Nanobody swaps against Jumonji domain containing 8

The target is Jumonji domain containing 8, from Neognathae: MEQLNGAVAFGIAGSGSGVPFHWHGPGYSEVIFGRKRWFLYPPDKTPHFHPNETTLAWLHHTYPALPLAERPLECTLRPGEVLYFPDRWWHATLNLDTSVFISTFLG

The starting nanobody, numbered sequentially along its chain, is: QVQLAESGGGLVQPGGSLRLSCSASGGFSSFFLVGWYRQAPGKQRELVASILGFSDGLTNYADSVKGRFTISRDNVEKRVYLEMNNLKPEDTAVYYCNAFLGSDDYWGQGTQVTVSS

Structure prediction before any mutation:
Amino acid sequence: MEQLNGAVAFGIAGSGSGVPFHWHGPGYSEVIFGRKRWFLYPPDKTPHFHPNETTLAWLHHTYPALPLAERPLECTLRPGEVLYFPDRWWHATLNLDTSVFISTFLG
Amino acid sequence: QVQLAESGGGLVQPGGSLRLSCSASGGFSSFFLVGWYRQAPGKQRELVASILGFSDGLTNYADSVKGRFTISRDNVEKRVYLEMNNLKPEDTAVYYCNAFLGSDDYWGQGTQVTVSS
Repeated sequence: MEQLNGAVAFGIAGSGSGVPFHWHGPGYSEVIFGRKRWFLYPPDKTPHFHPNETTLAWLHHTYPALPLAERPLECTLRPGEVLYFPDRWWHATLNLDTSVFISTFLG
Repeated sequence: QVQLAESGGGLVQPGGSLRLSCSASGGFSSFFLVGWYRQAPGKQRELVASILGFSDGLTNYADSVKGRFTISRDNVEKRVYLEMNNLKPEDTAVYYCNAFLGSDDYWGQGTQVTVSS
């Protein structure tokens, strides 16, 4: 990191909500309460998704048809855990429970 | 090798109810997605309902069955259910349990549901 810019976003969101695939500068995210599942692609692997599709819909309809080589990296973030998202990595999220989270943007 | 087994199909009058059951020898908690599909004569197989393997409450339904059908998963009994209420003749089809695990796609043998007077 050449420069740290500490913009912080606090959020509360219900089960089944999430953010569809997008990318931005680097940062990290932590869950205070609940569980949040993350789907990630490196910058050179554009995800197959429809812009108006929720992450939940994408998981039910698009994800199962993906070739193995086009599957994302995945993890479930739980309270006390922190996920680092590198610069310009694609990511989508799905709240598995009502979740409270804090994201810090570094660039 | 995963084996899926369906039960609960049959003949029912319009407005009636059926409960389909699907079992897997190792249970369903390791599957990414579990669902019910159906295929009516002369039609392509279509999704009816599905549930994500890492949450009991994150479900999806075909519009034609919303409010009438409920998918659920019981990890203790190692079963996935489809509760079908207010059945209509257009629900007549062979119903298939489907489970997805990574690159592998598992199907049951199918169970016939017939809704007729």

Every structure and binding outcome here is a prediction from modeled complexes, not a measurement.

The first mutant is D56G, in the binder's CDR2. The starting design, our incumbent, has no reliable pose, so D56 has no assignable contacts. The predicted consequence for complex formation is a loss. The mutant has no reliable pose either, which leaves the result unexplained.

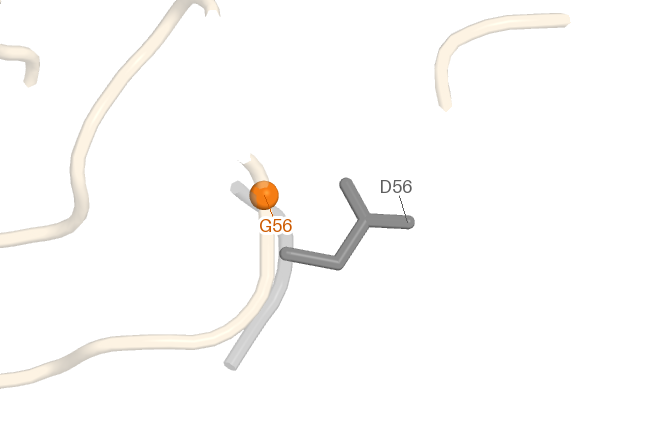
D56G with the old binder laid onto the new pose, old side chain gray and new orange, and no target residue (blue in close-ups) near enough to draw. The close-ups each come from a single predicted structure, whose polar contacts are dashed; the discussion ignores those that don't recur across predictions.

Next come F32S in CDR1, L58I in CDR2, and F100W and S103K in CDR3, again with no known contacts. Compared with the incumbent, this mutant is predicted to have lower affinity. Its placement stays uncertain, and the four swaps cannot be judged separately.

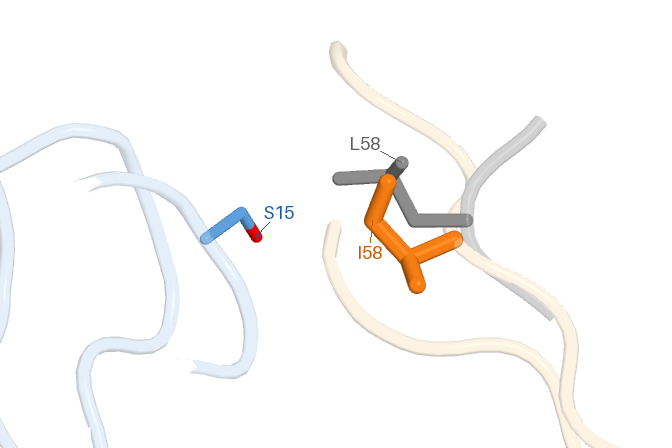
L58I near target S15, with the old binder laid onto the new pose.

S50Y replaces a small CDR2 serine, whose partners are unknown, with a large aromatic. There is reason to expect weaker binding. Still no dependable pose emerges to show why, and the starting design stays.

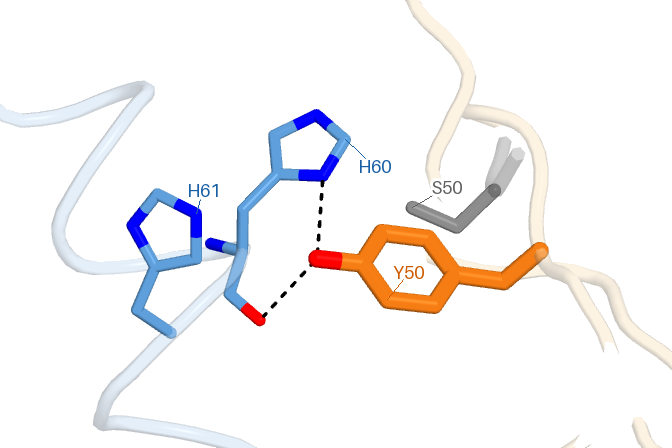
S50Y with target H60 and H61.

The next mutant combines F54T and L58D in CDR2 with G102D and D105E in CDR3, none of which has established contacts. The predicted effect on complex formation is a large gain, and all four go into the new incumbent. There is now a credible pose: T54 packs against target L96, D58 against target L56, the D102 backbone hydrogen-bonds to target R37, and E105 forms a salt bridge with target R71. Acidic residues plausibly suit this arginine-bearing surface, though no single swap can take the credit.

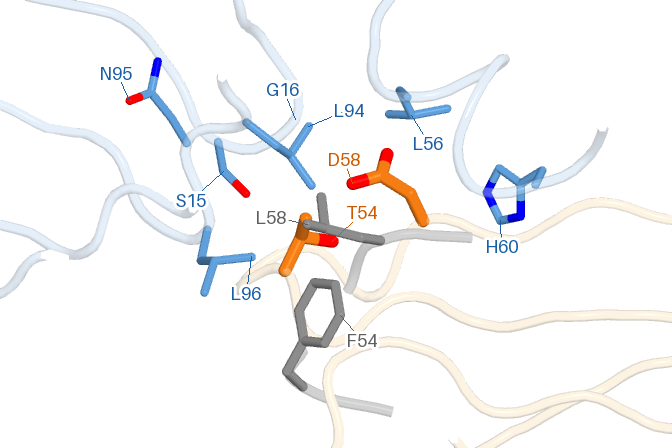
L58D and F54T with target residues including L56, H60 and L96.

Now take L33G, L52T, T59Y and F100W. Binder L33 and F100 both rest on target Y63, L52 lies against the target's helical L56, L59 and H60, and binder T59 grazes that histidine. This set is predicted to reduce affinity sharply, and the pose becomes unreliable. Stripping two leucines from the helical patch probably costs hydrophobic contact, although the two larger aromatics could also interfere.

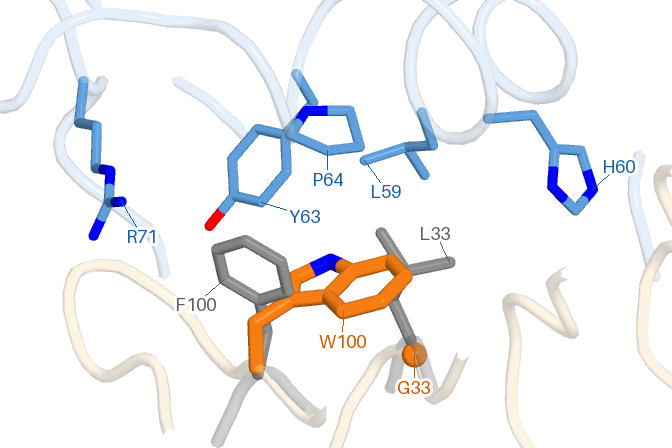
F100W and L33G laid onto the earlier pose, with target L59, H60, Y63, P64 and R71.

G53A, D56L, D102P and S103A come together. The backbones of G53 and D102 hydrogen-bond to target R35 and R37 respectively, D56 brushes target S15, and S103 skims target R37, R71, P72 and E74. Expect much weaker binding. No trustworthy pose remains. Proline at 102 removes a charge near target R37 and restricts the loop, making it one suspect among four.

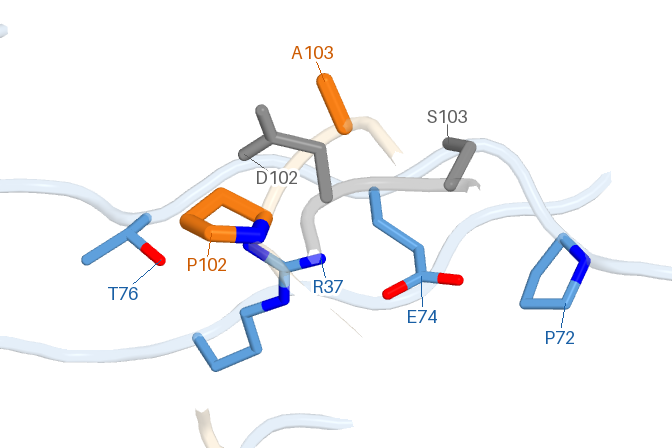
D102P and S103A with target R37, P72, E74 and T76.

S55D changes a well-connected CDR2 residue. The serine hydrogen-bonds to target S15 through its backbone, bonds to the target L96 backbone through both backbone and side chain, and packs against target D97. The modeled consequence is a loss. Aspartate keeps the bonds made by its backbone but drops the side-chain one and puts negative charge beside target D97. Repulsion and the missing bond are the likely costs.

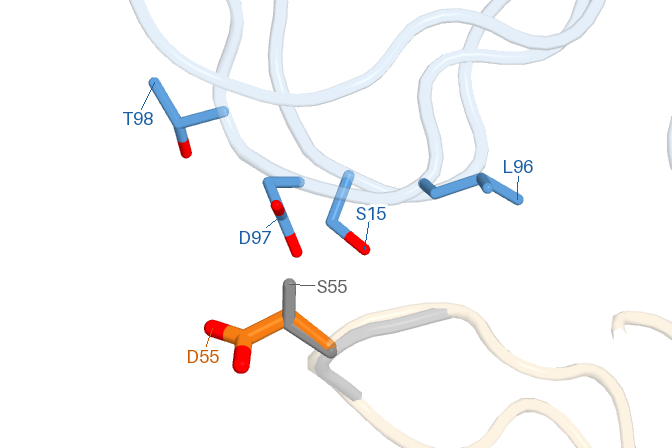
S55D with target S15, L96, D97 and T98.

F32L alters a CDR1 phenylalanine that sits against target R37, F39, L59 and Y63. Relative to the incumbent, it is predicted to enhance affinity, and it is carried forward. Leucine keeps all those contacts except R37. Meanwhile, binder D102 trades its backbone bond to target R37 for a salt bridge, L33 reaches target P64, and the S103 backbone bonds to target R71, although G53 loses its bond to target R35. The smaller side chain may fill the hydrophobic patch while leaving the arginine freer to pair with D102.

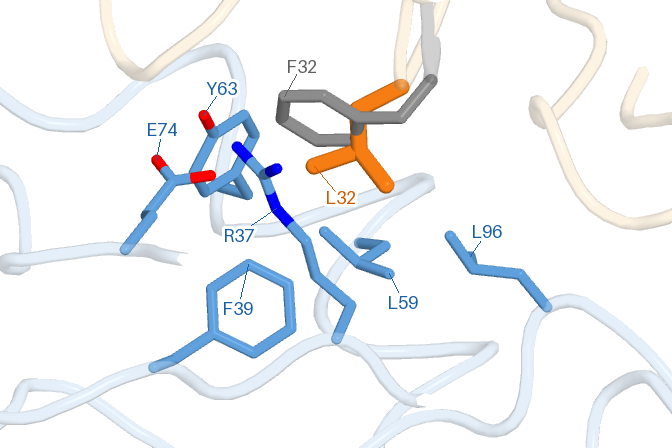
F32L with target R37, F39, L59, Y63, E74 and L96.

S50R, S55E and D58S all fall in CDR2. S50 and D58 hydrogen-bond to target H60, D58 also packs on target L56, and S55 holds target S15, L96 and D97. There is reason to expect this trio to weaken binding. R50 reaches the target's H60 backbone and P64, and S58 retains the aspartate's contacts. E55 gains a bond to the target T98 backbone, but loses the serine's side-chain bonds and brings negative charge near target D97. That echoes S55D, though the other swaps may contribute.

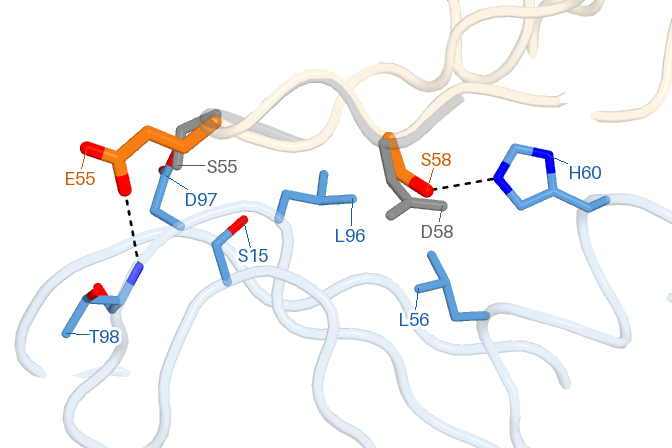
S55E and D58S with target S15, L56, H60, L96, D97 and T98.

Next are T54F, D58G, F100H and L101R. T54 packs against target L94 and L96, D58 against target L56 and H60, and F100 against target Y63 and P64, while L101 has no consistent partner. For complex formation, the prediction is a large loss. F54 and H100 keep the same neighbors, but G58 only grazes target H60. Binder L52 also loses target L59, and S55 loses its backbone bond to target S15. Removing the side chain at 58 may loosen CDR2, but it is not tested alone.

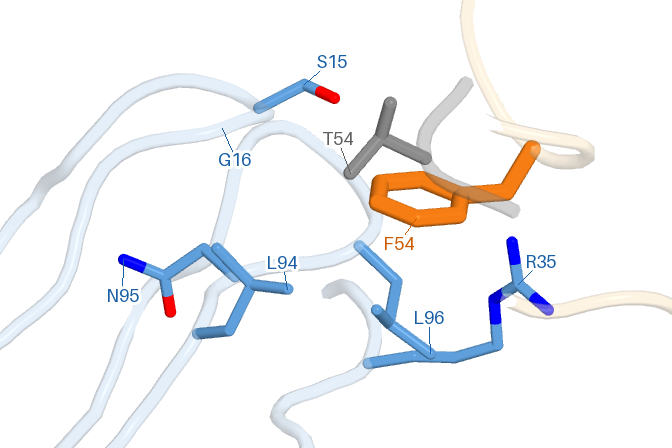
T54F with target residues including R35, L94 and L96.

Another mutant carries G53P, D56G and S103G. G53 lies loosely by target R35 and L96, D56 hydrogen-bonds to target S15, and S103 bonds to target R71, P72 and E74. The combination is predicted to improve affinity and becomes the incumbent. The backbones of P53, G56 and G103 bond to target R35, S15 and R71 respectively, and binder L32 picks up target R37. Proline may steady CDR2 while the glycines let the loops settle. D56G alone was unfavorable in the starting design, so its effect may depend on context, or its companions may outweigh it.

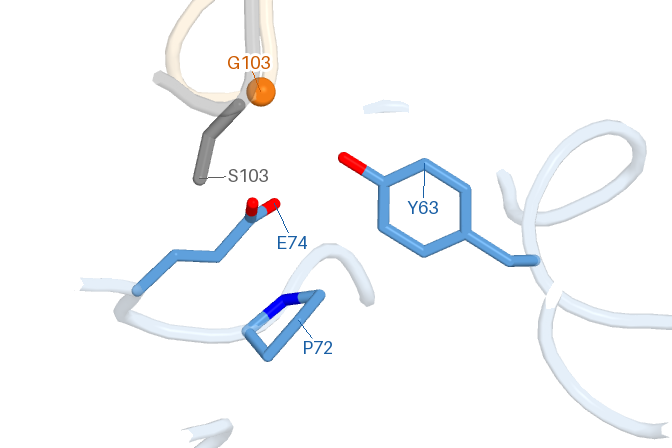
S103G with target Y63, P72 and E74.

D58V replaces the aspartate packed against target L56. Binding is expected to be much weaker. Valine leaves that leucine and only brushes target S15 and G16, while binder L33 loses target P64, P53 its bond to target R35, and S55 one bond to target S15. A branched, nonpolar side chain seems to unsettle the wider interface, so a neighboring leucine is not reason enough to go hydrophobic.

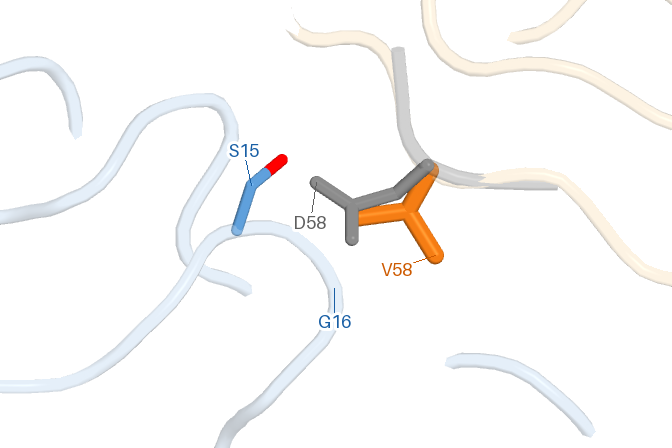
D58V near target S15 and G16, with the old binder laid onto the new pose.

F100P changes the CDR3 ring that lies on target Y63 and P64. The computed consequence is a large loss. Proline touches target Y63 and R71 but no longer P64, and binder G103 loses its backbone bond to target R71. Proline probably covers the helix less well and also bends CDR3 out of position.

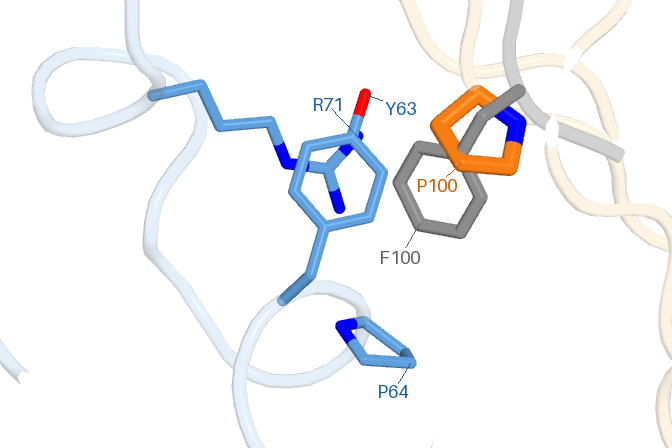
F100P with target Y63, P64 and R71.

L33I, T54L and D104A are tried together. L33 rests on target P64, T54 on target L96, and D104 just reaches target R71. Against the incumbent, they are predicted to reduce affinity greatly. With no dependable pose, the cause is unclear: altered shape at 33, extra bulk at 54 and lost charge at 104 are all candidates.

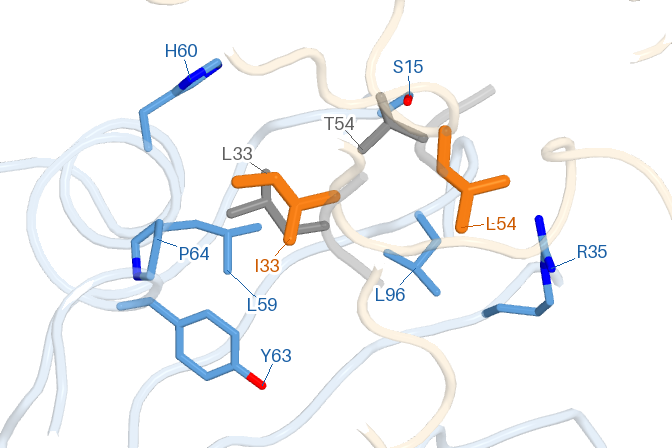
L33I and T54L with target residues including Y63, P64 and L96.

Then come P53M, D58G and L101R. The P53 backbone bonds to target R35, D58 packs on target L56, and L101 has no lasting contact. There is reason to expect far weaker binding. M53 and R101 find no steady partner, and G58 merely skims target H60. Binder L32 loses target R37 and Y63, and L33 shifts from target P64 to L59. A new bond from T54 to target S15 apparently cannot compensate. Both mutants with D58G fare poorly, but both also contain L101R, so the blame cannot be divided.

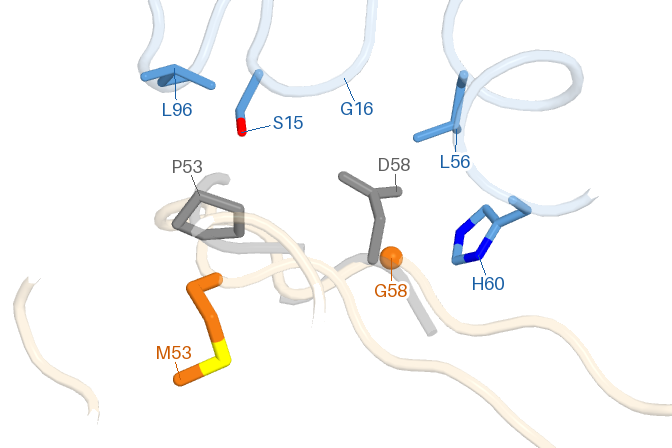
D58G and P53M with target S15, G16, L56, H60 and L96.

D58N swaps the aspartate beside target L56 for a neutral amide of similar size. The predicted result for complex formation is a loss. Asparagine keeps that packing and hydrogen-bonds to target H60, while binder G56 loses its backbone bond to target S15. The contacts only partly explain this. Since it costs less than valine, a small polar shape probably matters here, with the negative charge adding something more.

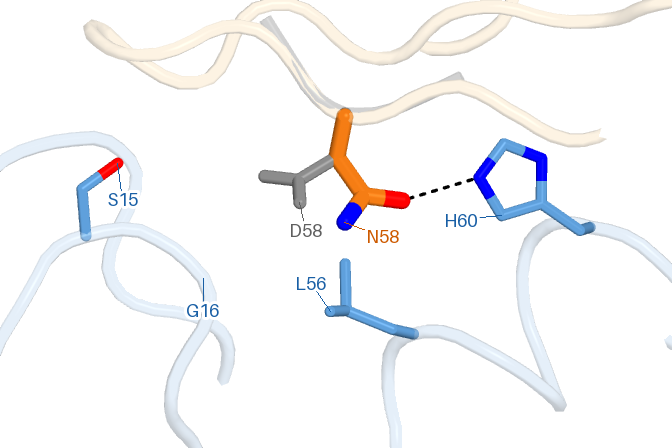
D58N with target S15, G16, L56 and H60.

L33Y, S55G and D102G touch all three CDRs. L33 packs on target P64, S55 engages target S15, L96 and D97, and D102 forms the salt bridge with target R37. This mutant is predicted to lower affinity sharply, and its pose is no longer credible. It removes a hydroxyl and a charge pair while adding bulk by the helix, and any of these could be responsible.

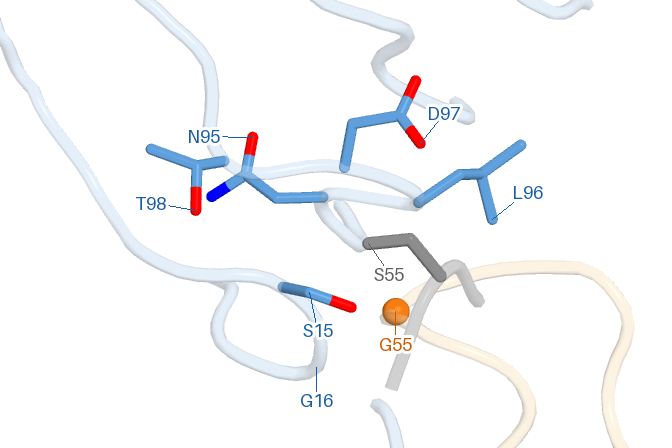
S55G laid onto the earlier pose, with target residues including S15, L96 and D97.

The best design overall carries F32L, G53P, F54T, D56G, L58D, G102D, S103G and D105E. It has a confident modeled interface and is predicted to bind far better than the start. Its sequence is: QVQLAESGGGLVQPGGSLRLSCSASGGFSSFLLVGWYRQAPGKQRELVASILPTSGGDTNYADSVKGRFTISRDNVEKRVYLEMNNLKPEDTAVYYCNAFLDGDEYWGQGTQVTVSS

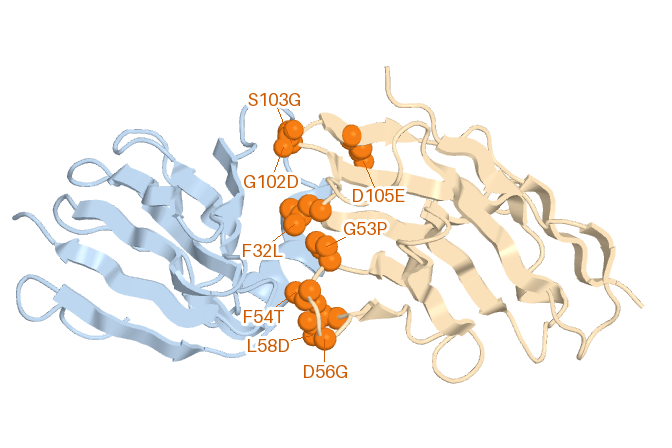
The final complex, with the target pale blue, the binder pale orange and side chains that differ from the start as orange spheres.

The predictions favor hydrophobic cover for the target's helical patch and nearby F39. Binder L32 meets target R37, F39 and Y63, and does better than phenylalanine. L52 lies on target L56, L59 and H60, L33 on target P64, and the F100 ring on target Y63 and P64. Binder S50 and framework N60 add polar side chains at target H60.

Along target R35, S15 and L96, the models favor a compact CDR2: P53 and G56 bonding through their backbones, T54 for packing, and a neutral, hydrogen-bonding serine at 55. Aspartate is the best residue tried at binder 58, beside target L56. In CDR3, they favor acidic D102 and E105 opposite target R37 and R71, with the G103 backbone also holding that second arginine. The support for several of these choices comes only from combined swaps.

The clearest things to avoid, on these predictions, are negative charge at binder 55 next to target D97, valine or even asparagine in place of D58, and proline in place of F100.